# Mutating a minibinder against a Winogradskyella sigma factor sensor

The target is the sensor of an ECF-type sigma factor from Winogradskyella, or possibly one domain of it.

Target sequence: MKRTITVLILLVSLSGFAQRGGKMMHERIKSQKIAFITERLNLTSEEAEKFWPIYNEIEEKKHELREKSSLKKIGKRPADMTEAEADKLLQEMLKMKDERHALDKELISKLSDVISSKKIIALMRAEREFDKKLIERLKQRREKRKGKK

Starting minibinder: MIFLDDDDDEIVEEYIEVIDEILSDFSEEYQIKAYAVIQSIVNENLDYDEADKAAKRLESEFGLEEAEDLFFIFLFFVLQHYDDFELYFNSNSD

Computed backbone of the complex, before any changes:
Amino acid sequence: MKRTITVLILLVSLSGFAQRGGKMMHERIKSQKIAFITERLNLTSEEAEKFWPIYNEIEEKKHELREKSSLKKIGKRPADMTEAEADKLLQEMLKMKDERHALDKELISKLSDVISSKKIIALMRAEREFDKKLIERLKQRREKRKGKK
Amino acid sequence: MIFLDDDDDEIVEEYIEVIDEILSDFSEEYQIKAYAVIQSIVNENLDYDEADKAAKRLESEFGLEEAEDLFFIFLFFVLQHYDDFELYFNSNSD
């Protein structure tokens, strides 16, 4: 029973199980993030019903934005680039930053109709706190693996 | 992070330090292959399914099943902060 948690999570779908293992891990972390943010923002049921579709839509758009960021940005070290290639990469990186910022503005605009500005600010803190909790979990698992108690 | 570009950089840097510390506990052969998987995810824009397959293959090859959650948490965090990790890994891969 060394994968009991993994087995329980895999009850979602049996079709294409081997192809969906990464999605199940991603969905597990996403579920933890959902629970954490809902609690930290003190979202009511009515607020959560409207908040999460908006938040998830923007996250999907951010994911799509990263996917369209092309292979050229990934495929070469800076030392191996010509100046023309480096200039092109810099323009693509600036464009990606601009598009991500526009998605953040869209998120705030849509959330302003659903939750208070104080809760939108609390979202910024909650996201950072969640990331720090993941880092702490990695540190704690390392300590347990090394036999520290 | 919605509004804190500087905070994103600090979190990415801390996460990379933790990854380096964790991987230093393993053999040099494991470290080389683990960093190659990380670089493939960051530089080749692998989707979540491909990243999970690569991580499970690495775990199966080396028999590090206790580290599975750590490696999956790492992959999720890397994929979530892709652009910041791309700059870090490309600048250090010289």

All structures and binding effects described here were computed by a prediction model, not measured in a laboratory.

## Design 1: E14I

E14I was predicted to bind much more weakly than the starting design. Glu14, in the binder's first helix, had rested against the target's Ile135. Isoleucine might seem a natural partner there, but the model could no longer place the binder reliably. Losing a negative charge near the target's lysines may have been the problem.

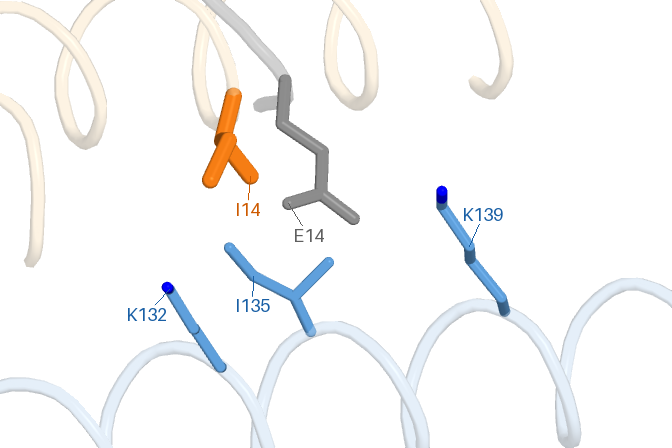
E14I beside the target's Lys132, Ile135 and Lys139, with the old side chain gray, the new one orange and target residues blue. Only one of the repeated predictions is pictured each time, with dashes for its possible hydrogen bonds; some don't hold up in repeat predictions, and the text doesn't count them.

## Design 2: E44L/F76K

Predicted binding was also far weaker with E44L/F76K. Glu44, in the binder's second helix, had no consistent partner, while Phe76, in the fourth, lay against the target's Ile29 and Leu134. No dependable complex emerged. Putting a charge on that hydrophobic patch is the likelier cause, though neither mutation was tested alone.

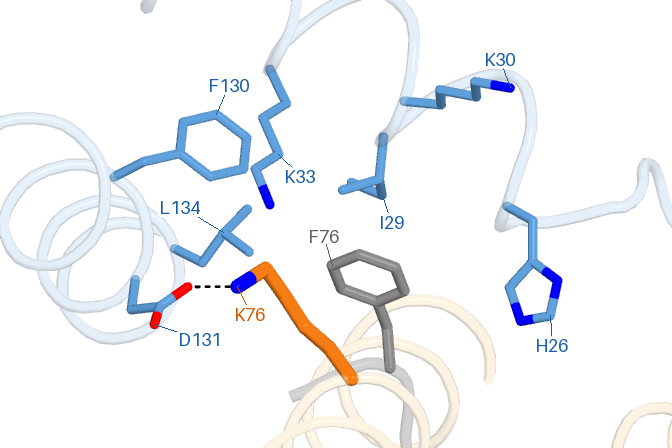
F76K with nearby target residues, including Ile29, Phe130 and Leu134.

## Design 3: Y15N

With Y15N, the binder was predicted to bind more weakly, and its placement became uncertain. Tyr15, in the first helix, had covered the target's Ile135 and Leu138. A small, polar asparagine probably cannot replace that broad ring.

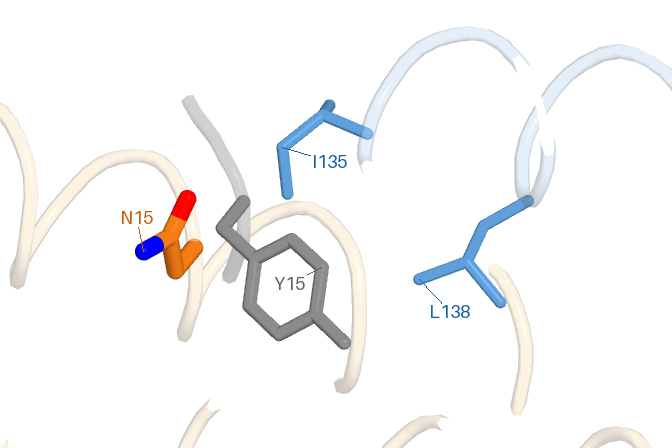
Y15N next to the target's Ile135 and Leu138.

## Design 4: N43L/E86L

N43L/E86L was predicted to bind more tightly and became the working design. In the fourth helix, Glu86 had only grazed the target's Lys73, whereas Leu86 nestled against the target's Leu71, Met93 and Met96. Leu43, in the second helix, brushed the same Leu71, where asparagine had made no steady contact.

The binder also shifted, bringing its Tyr82 onto the target's Met96 and its Asp83 and Asp84 into salt bridges with the target's Lys97. Covering hydrophobic surface plausibly helped, but the credit belongs to the pair.

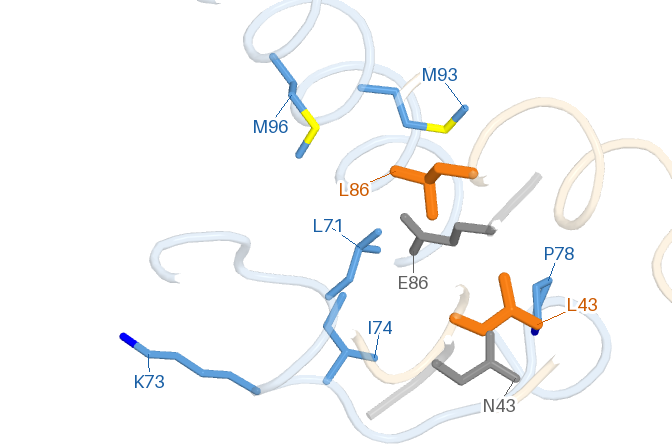
N43L/E86L with target residues including Leu71, Met93 and Met96.

## Design 5: D69E

D69E left predicted binding about the same and was not kept. Both acids, in the fourth helix, formed a salt bridge with the target's Arg141. The longer glutamate also reached the target's Met25, while the binder's Phe3 lost the target's Met124. Extra length apparently added little once the charges were paired.

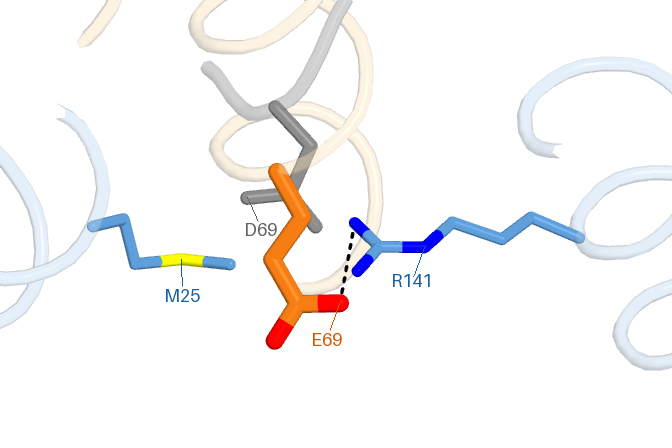
D69E alongside the target's Met25 and Arg141.

## Design 6: I11L/F76L

I11L/F76L was predicted to bind far more weakly than the working design. Ile11, in the first helix, had sat against the target's Asp131, Lys132 and Ile135, but leucine only skimmed Arg128 and Lys132. Phe76 had spanned the target's Ile29, Lys33, Phe130 and Leu134, while its replacement just reached Leu134.

Both sites stayed hydrophobic, so shape and size seem to matter, although their separate costs are unknown.

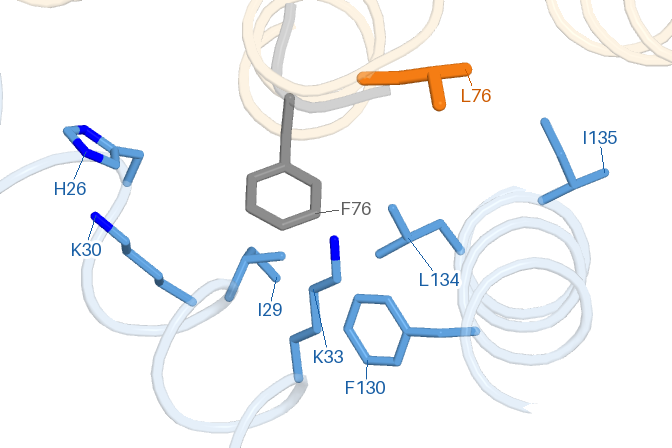
F76L among target residues including Ile29, Lys33, Phe130 and Leu134.

## Design 7: L87E

Predicted binding hardly changed with L87E, so leucine stayed. Glutamate preserved this fourth-helix position's contact with the target's Met93 and added a salt bridge to its Lys97. The new charge pair may only have offset the loss of hydrophobic character.

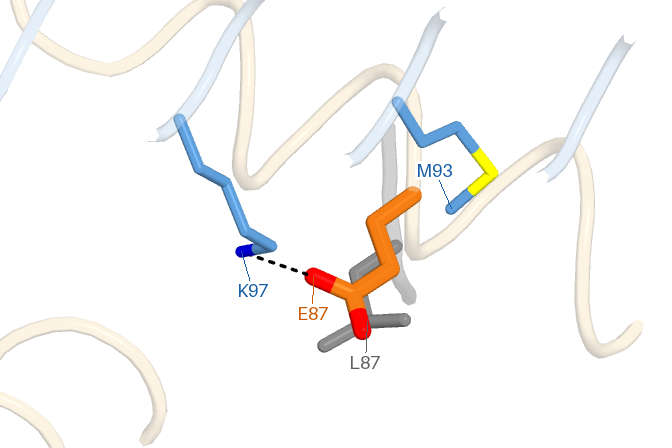
L87E near the target's Met93 and Lys97.

## Design 8: I2H

I2H made no real difference to predicted binding and was set aside. Ile2, in the binder's N-terminal loop, had made marginal contact with the target's Asp104, and histidine found no steady partner. Even with a shift in the binder's placement, the result suggests that this contact contributed little.

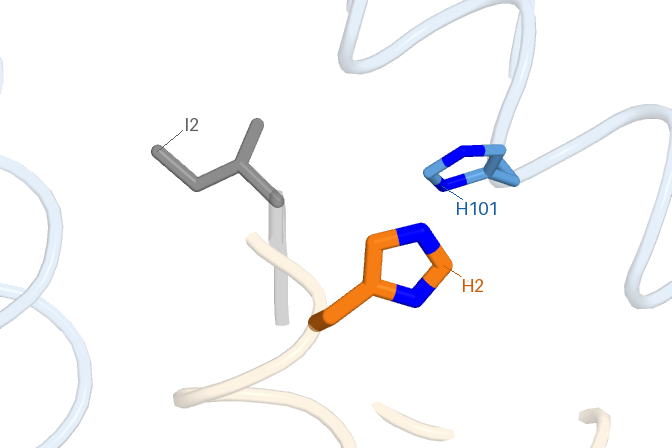
I2H near the target's His101, with the old binder laid onto the new pose.

## Design 9: F26W/N90I

The model predicted much weaker binding for F26W/N90I. Phe26, in the loop after the first helix, had leaned on the target's Arg145, and Asn90, in the fourth helix, on the target's Leu89. The variant could not be placed with confidence. Tryptophan's bulk or isoleucine's branching near the helix backbone could be responsible.

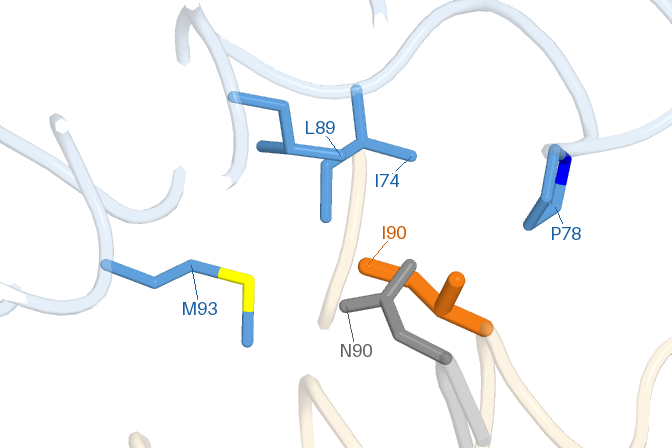
N90I with the target's Ile74, Pro78, Leu89 and Met93.

## Design 10: S24W

S24W, too, was predicted to bind much more weakly, with no reliable complex. Ser24, late in the first helix, had scarcely met the target's Arg142. That faint contact does not explain the loss, though a large ring might have disturbed the binder's own packing.

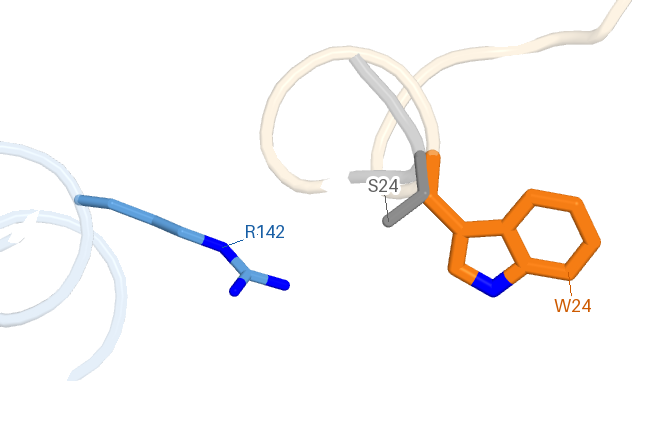
S24W beside the target's Arg142, with the variant laid onto the earlier design's pose.

## Design 11: E14Y

The binder carrying E14Y was predicted to bind more weakly. In the working design, Glu14 both touched the target's Ile135 and formed a salt bridge with its Lys139. Tyrosine kept only the first contact, and the binder's Ile11 lost its hold on the target's Asp131, Lys132 and Ile135. Together with E14I, this suggests that the position prefers an acid to a more hydrophobic side chain.

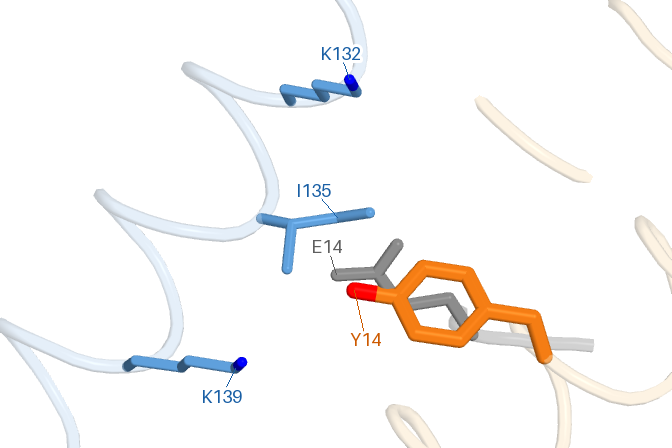
E14Y facing the target's Lys132, Ile135 and Lys139.

## Design 12: I2L/E44I

For I2L/E44I, predicted binding was far weaker and the binder's position unresolved. Ile2 and Glu44 had only brushed the target's Asp104 and Lys72, respectively, so the contacts offer little explanation. Both variants that made position 44 hydrophobic fared badly, but each carried a second mutation.

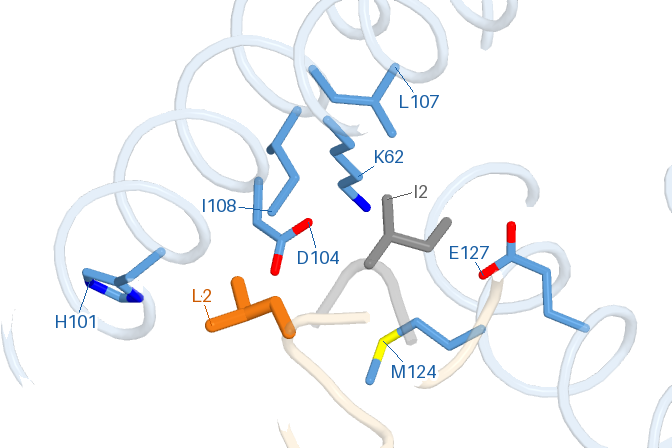
I2L near target residues including Asp104, Ile108 and Met124, with the variant laid onto the earlier design's pose.

## Design 13: L79N/N90L

L79N/N90L was predicted to bind more tightly and took over as the working design. Where Asn90 had met only the target's Leu89, leucine also reached Pro78 and Met93. Earlier in the fourth helix, Leu79 had rested on the target's Arg66, while asparagine only lightly touched His26, His63 and Arg66.

Wider hydrophobic coverage at position 90 is a plausible reason, though it was not isolated. Isoleucine there had been part of a losing pair, so hydrophobicity alone may not suffice.

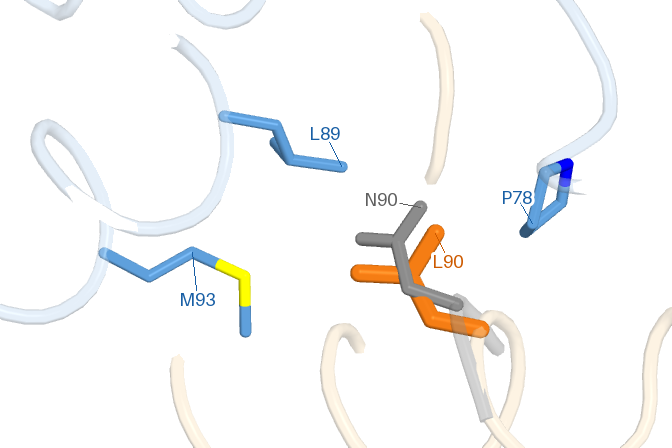
N90L against the target's Pro78, Leu89 and Met93.

## Design 14: E66D/D69E

With E66D/D69E, predicted binding held about level, and the working design stood. In the fourth helix, the shorter Asp66 traded a salt bridge with the target's Arg145 for one with Arg141. The longer Glu69 kept the target's Arg141 and added Arg137, while the binder's Asp25 lost its bridge to the target's Lys146. Reshuffling charge pairs seems to have brought no net benefit.

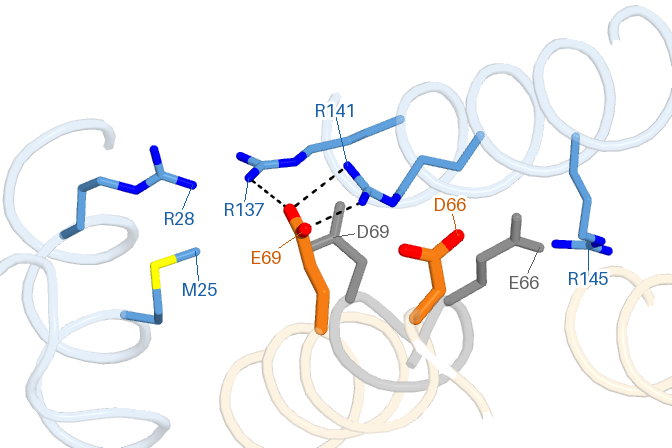
E66D/D69E with target residues including Arg137, Arg141 and Arg145.

## Design 15: F77L

Tighter binding was predicted for F77L, which was carried forward. Phe77, in the fourth helix, had contacted the target's Asp131, Leu134 and Ile135. Leucine gave up Leu134, and the binder's Ile73 gained the target's Arg137, though several contacts elsewhere disappeared. The contacts do not clearly explain the gain, but a smaller side chain may have let the helices settle together more comfortably.

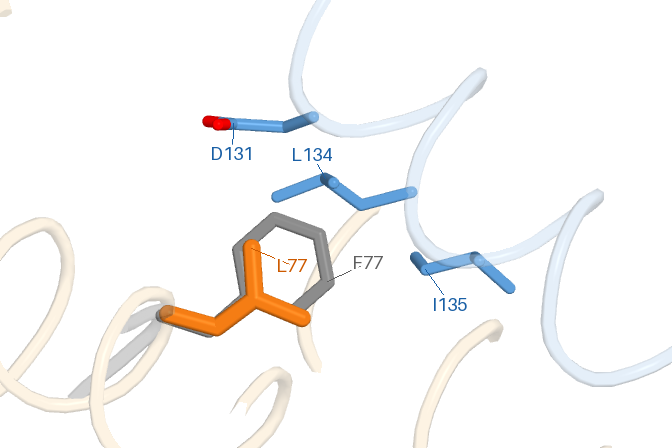
F77L beside the target's Asp131, Leu134 and Ile135.

## Design 16: L4W/I73F

L4W/I73F was predicted to bind more weakly. Leu4, in the N-terminal loop, had grazed the target's Met124 and Arg128, and tryptophan made no lasting contact. In the fourth helix, Phe73 kept isoleucine's contacts with the target's Leu134, Arg137 and Leu138 and added Ile29, but the binder's Asp83 lost its bridge to the target's Lys97. Added bulk at either site may have fitted poorly despite the extra reach.

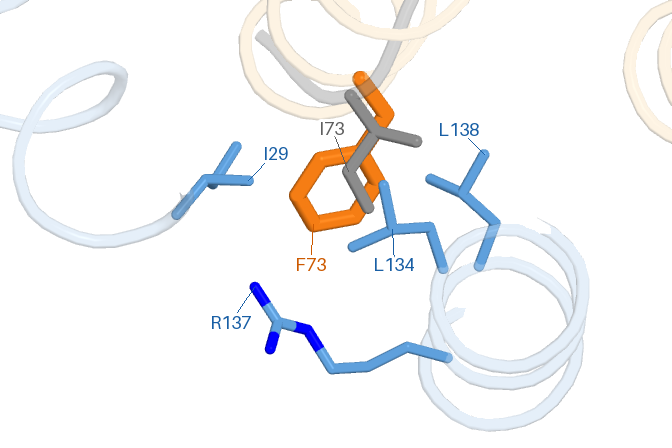
I73F with the target's Ile29, Leu134, Arg137 and Leu138.

## Design 17: L70D

L70D was predicted to bind more tightly and became the working design. Leu70, in the fourth helix, had been only just in reach of the target's Leu138. Aspartate sat against that leucine and formed salt bridges with the target's Arg141 and Arg145, while the binder's Asp25 and Phe26 let go of Arg145. An acid probably suits this arginine-lined spot better than a loosely engaged leucine.

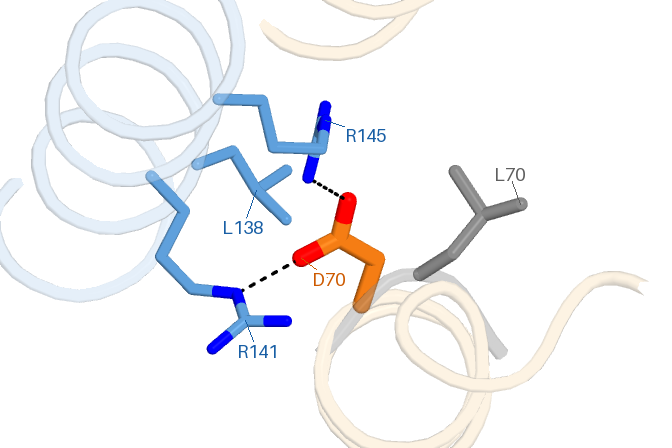
L70D next to the target's Leu138, Arg141 and Arg145.

## What the predictions favor

Design 17 was the best overall, combining N43L, L70D, F77L, L79N, E86L and N90L. It had a confidently modelled interface and was predicted to bind much more tightly than the starting design.

Final sequence: MIFLDDDDDEIVEEYIEVIDEILSDFSEEYQIKAYAVIQSIVLENLDYDEADKAAKRLESEFGLEEAEDDFFIFLFLVNQHYDDFLLYFLSNSD

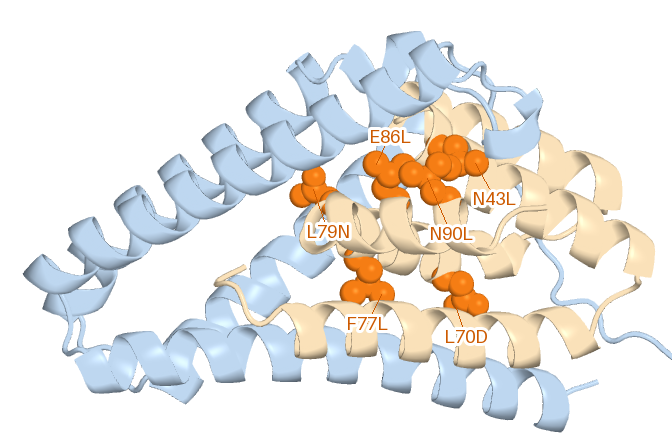
The whole final complex, with the target pale blue, the binder pale orange and side chains that differ from the start as orange spheres.

The binder's first and fourth helices carried most of the modelled interface. The predictions favor well-fitted hydrophobic side chains over the target's Ile29, Phe130, Leu134, Ile135 and Leu138: the binder's Ile11, Tyr15, Val18, Ile22, Ile73 and Phe76, with leucine preferred to phenylalanine at 77. A second patch, the target's Leu71, Pro78, Leu89 and Met93, appears to suit leucines at binder positions 86 and 90.

Around these patches, the predictions favor acids: Glu14 near the target's lysines, Glu21 and Asp25 at its Arg142, and Asp69 and Asp70 at its Arg141, with Asp70 also reaching Arg145. Additional salt bridges from positions 69 and 87 brought no clear benefit.

They disfavor replacing the binder's Glu14 with a hydrophobic residue, shrinking Tyr15 to asparagine, or putting tryptophan at 24. On the less certain evidence of paired mutations, they also argue against removing the ring at 76, making 44 hydrophobic, or adding bulk at 4, 26 or 73.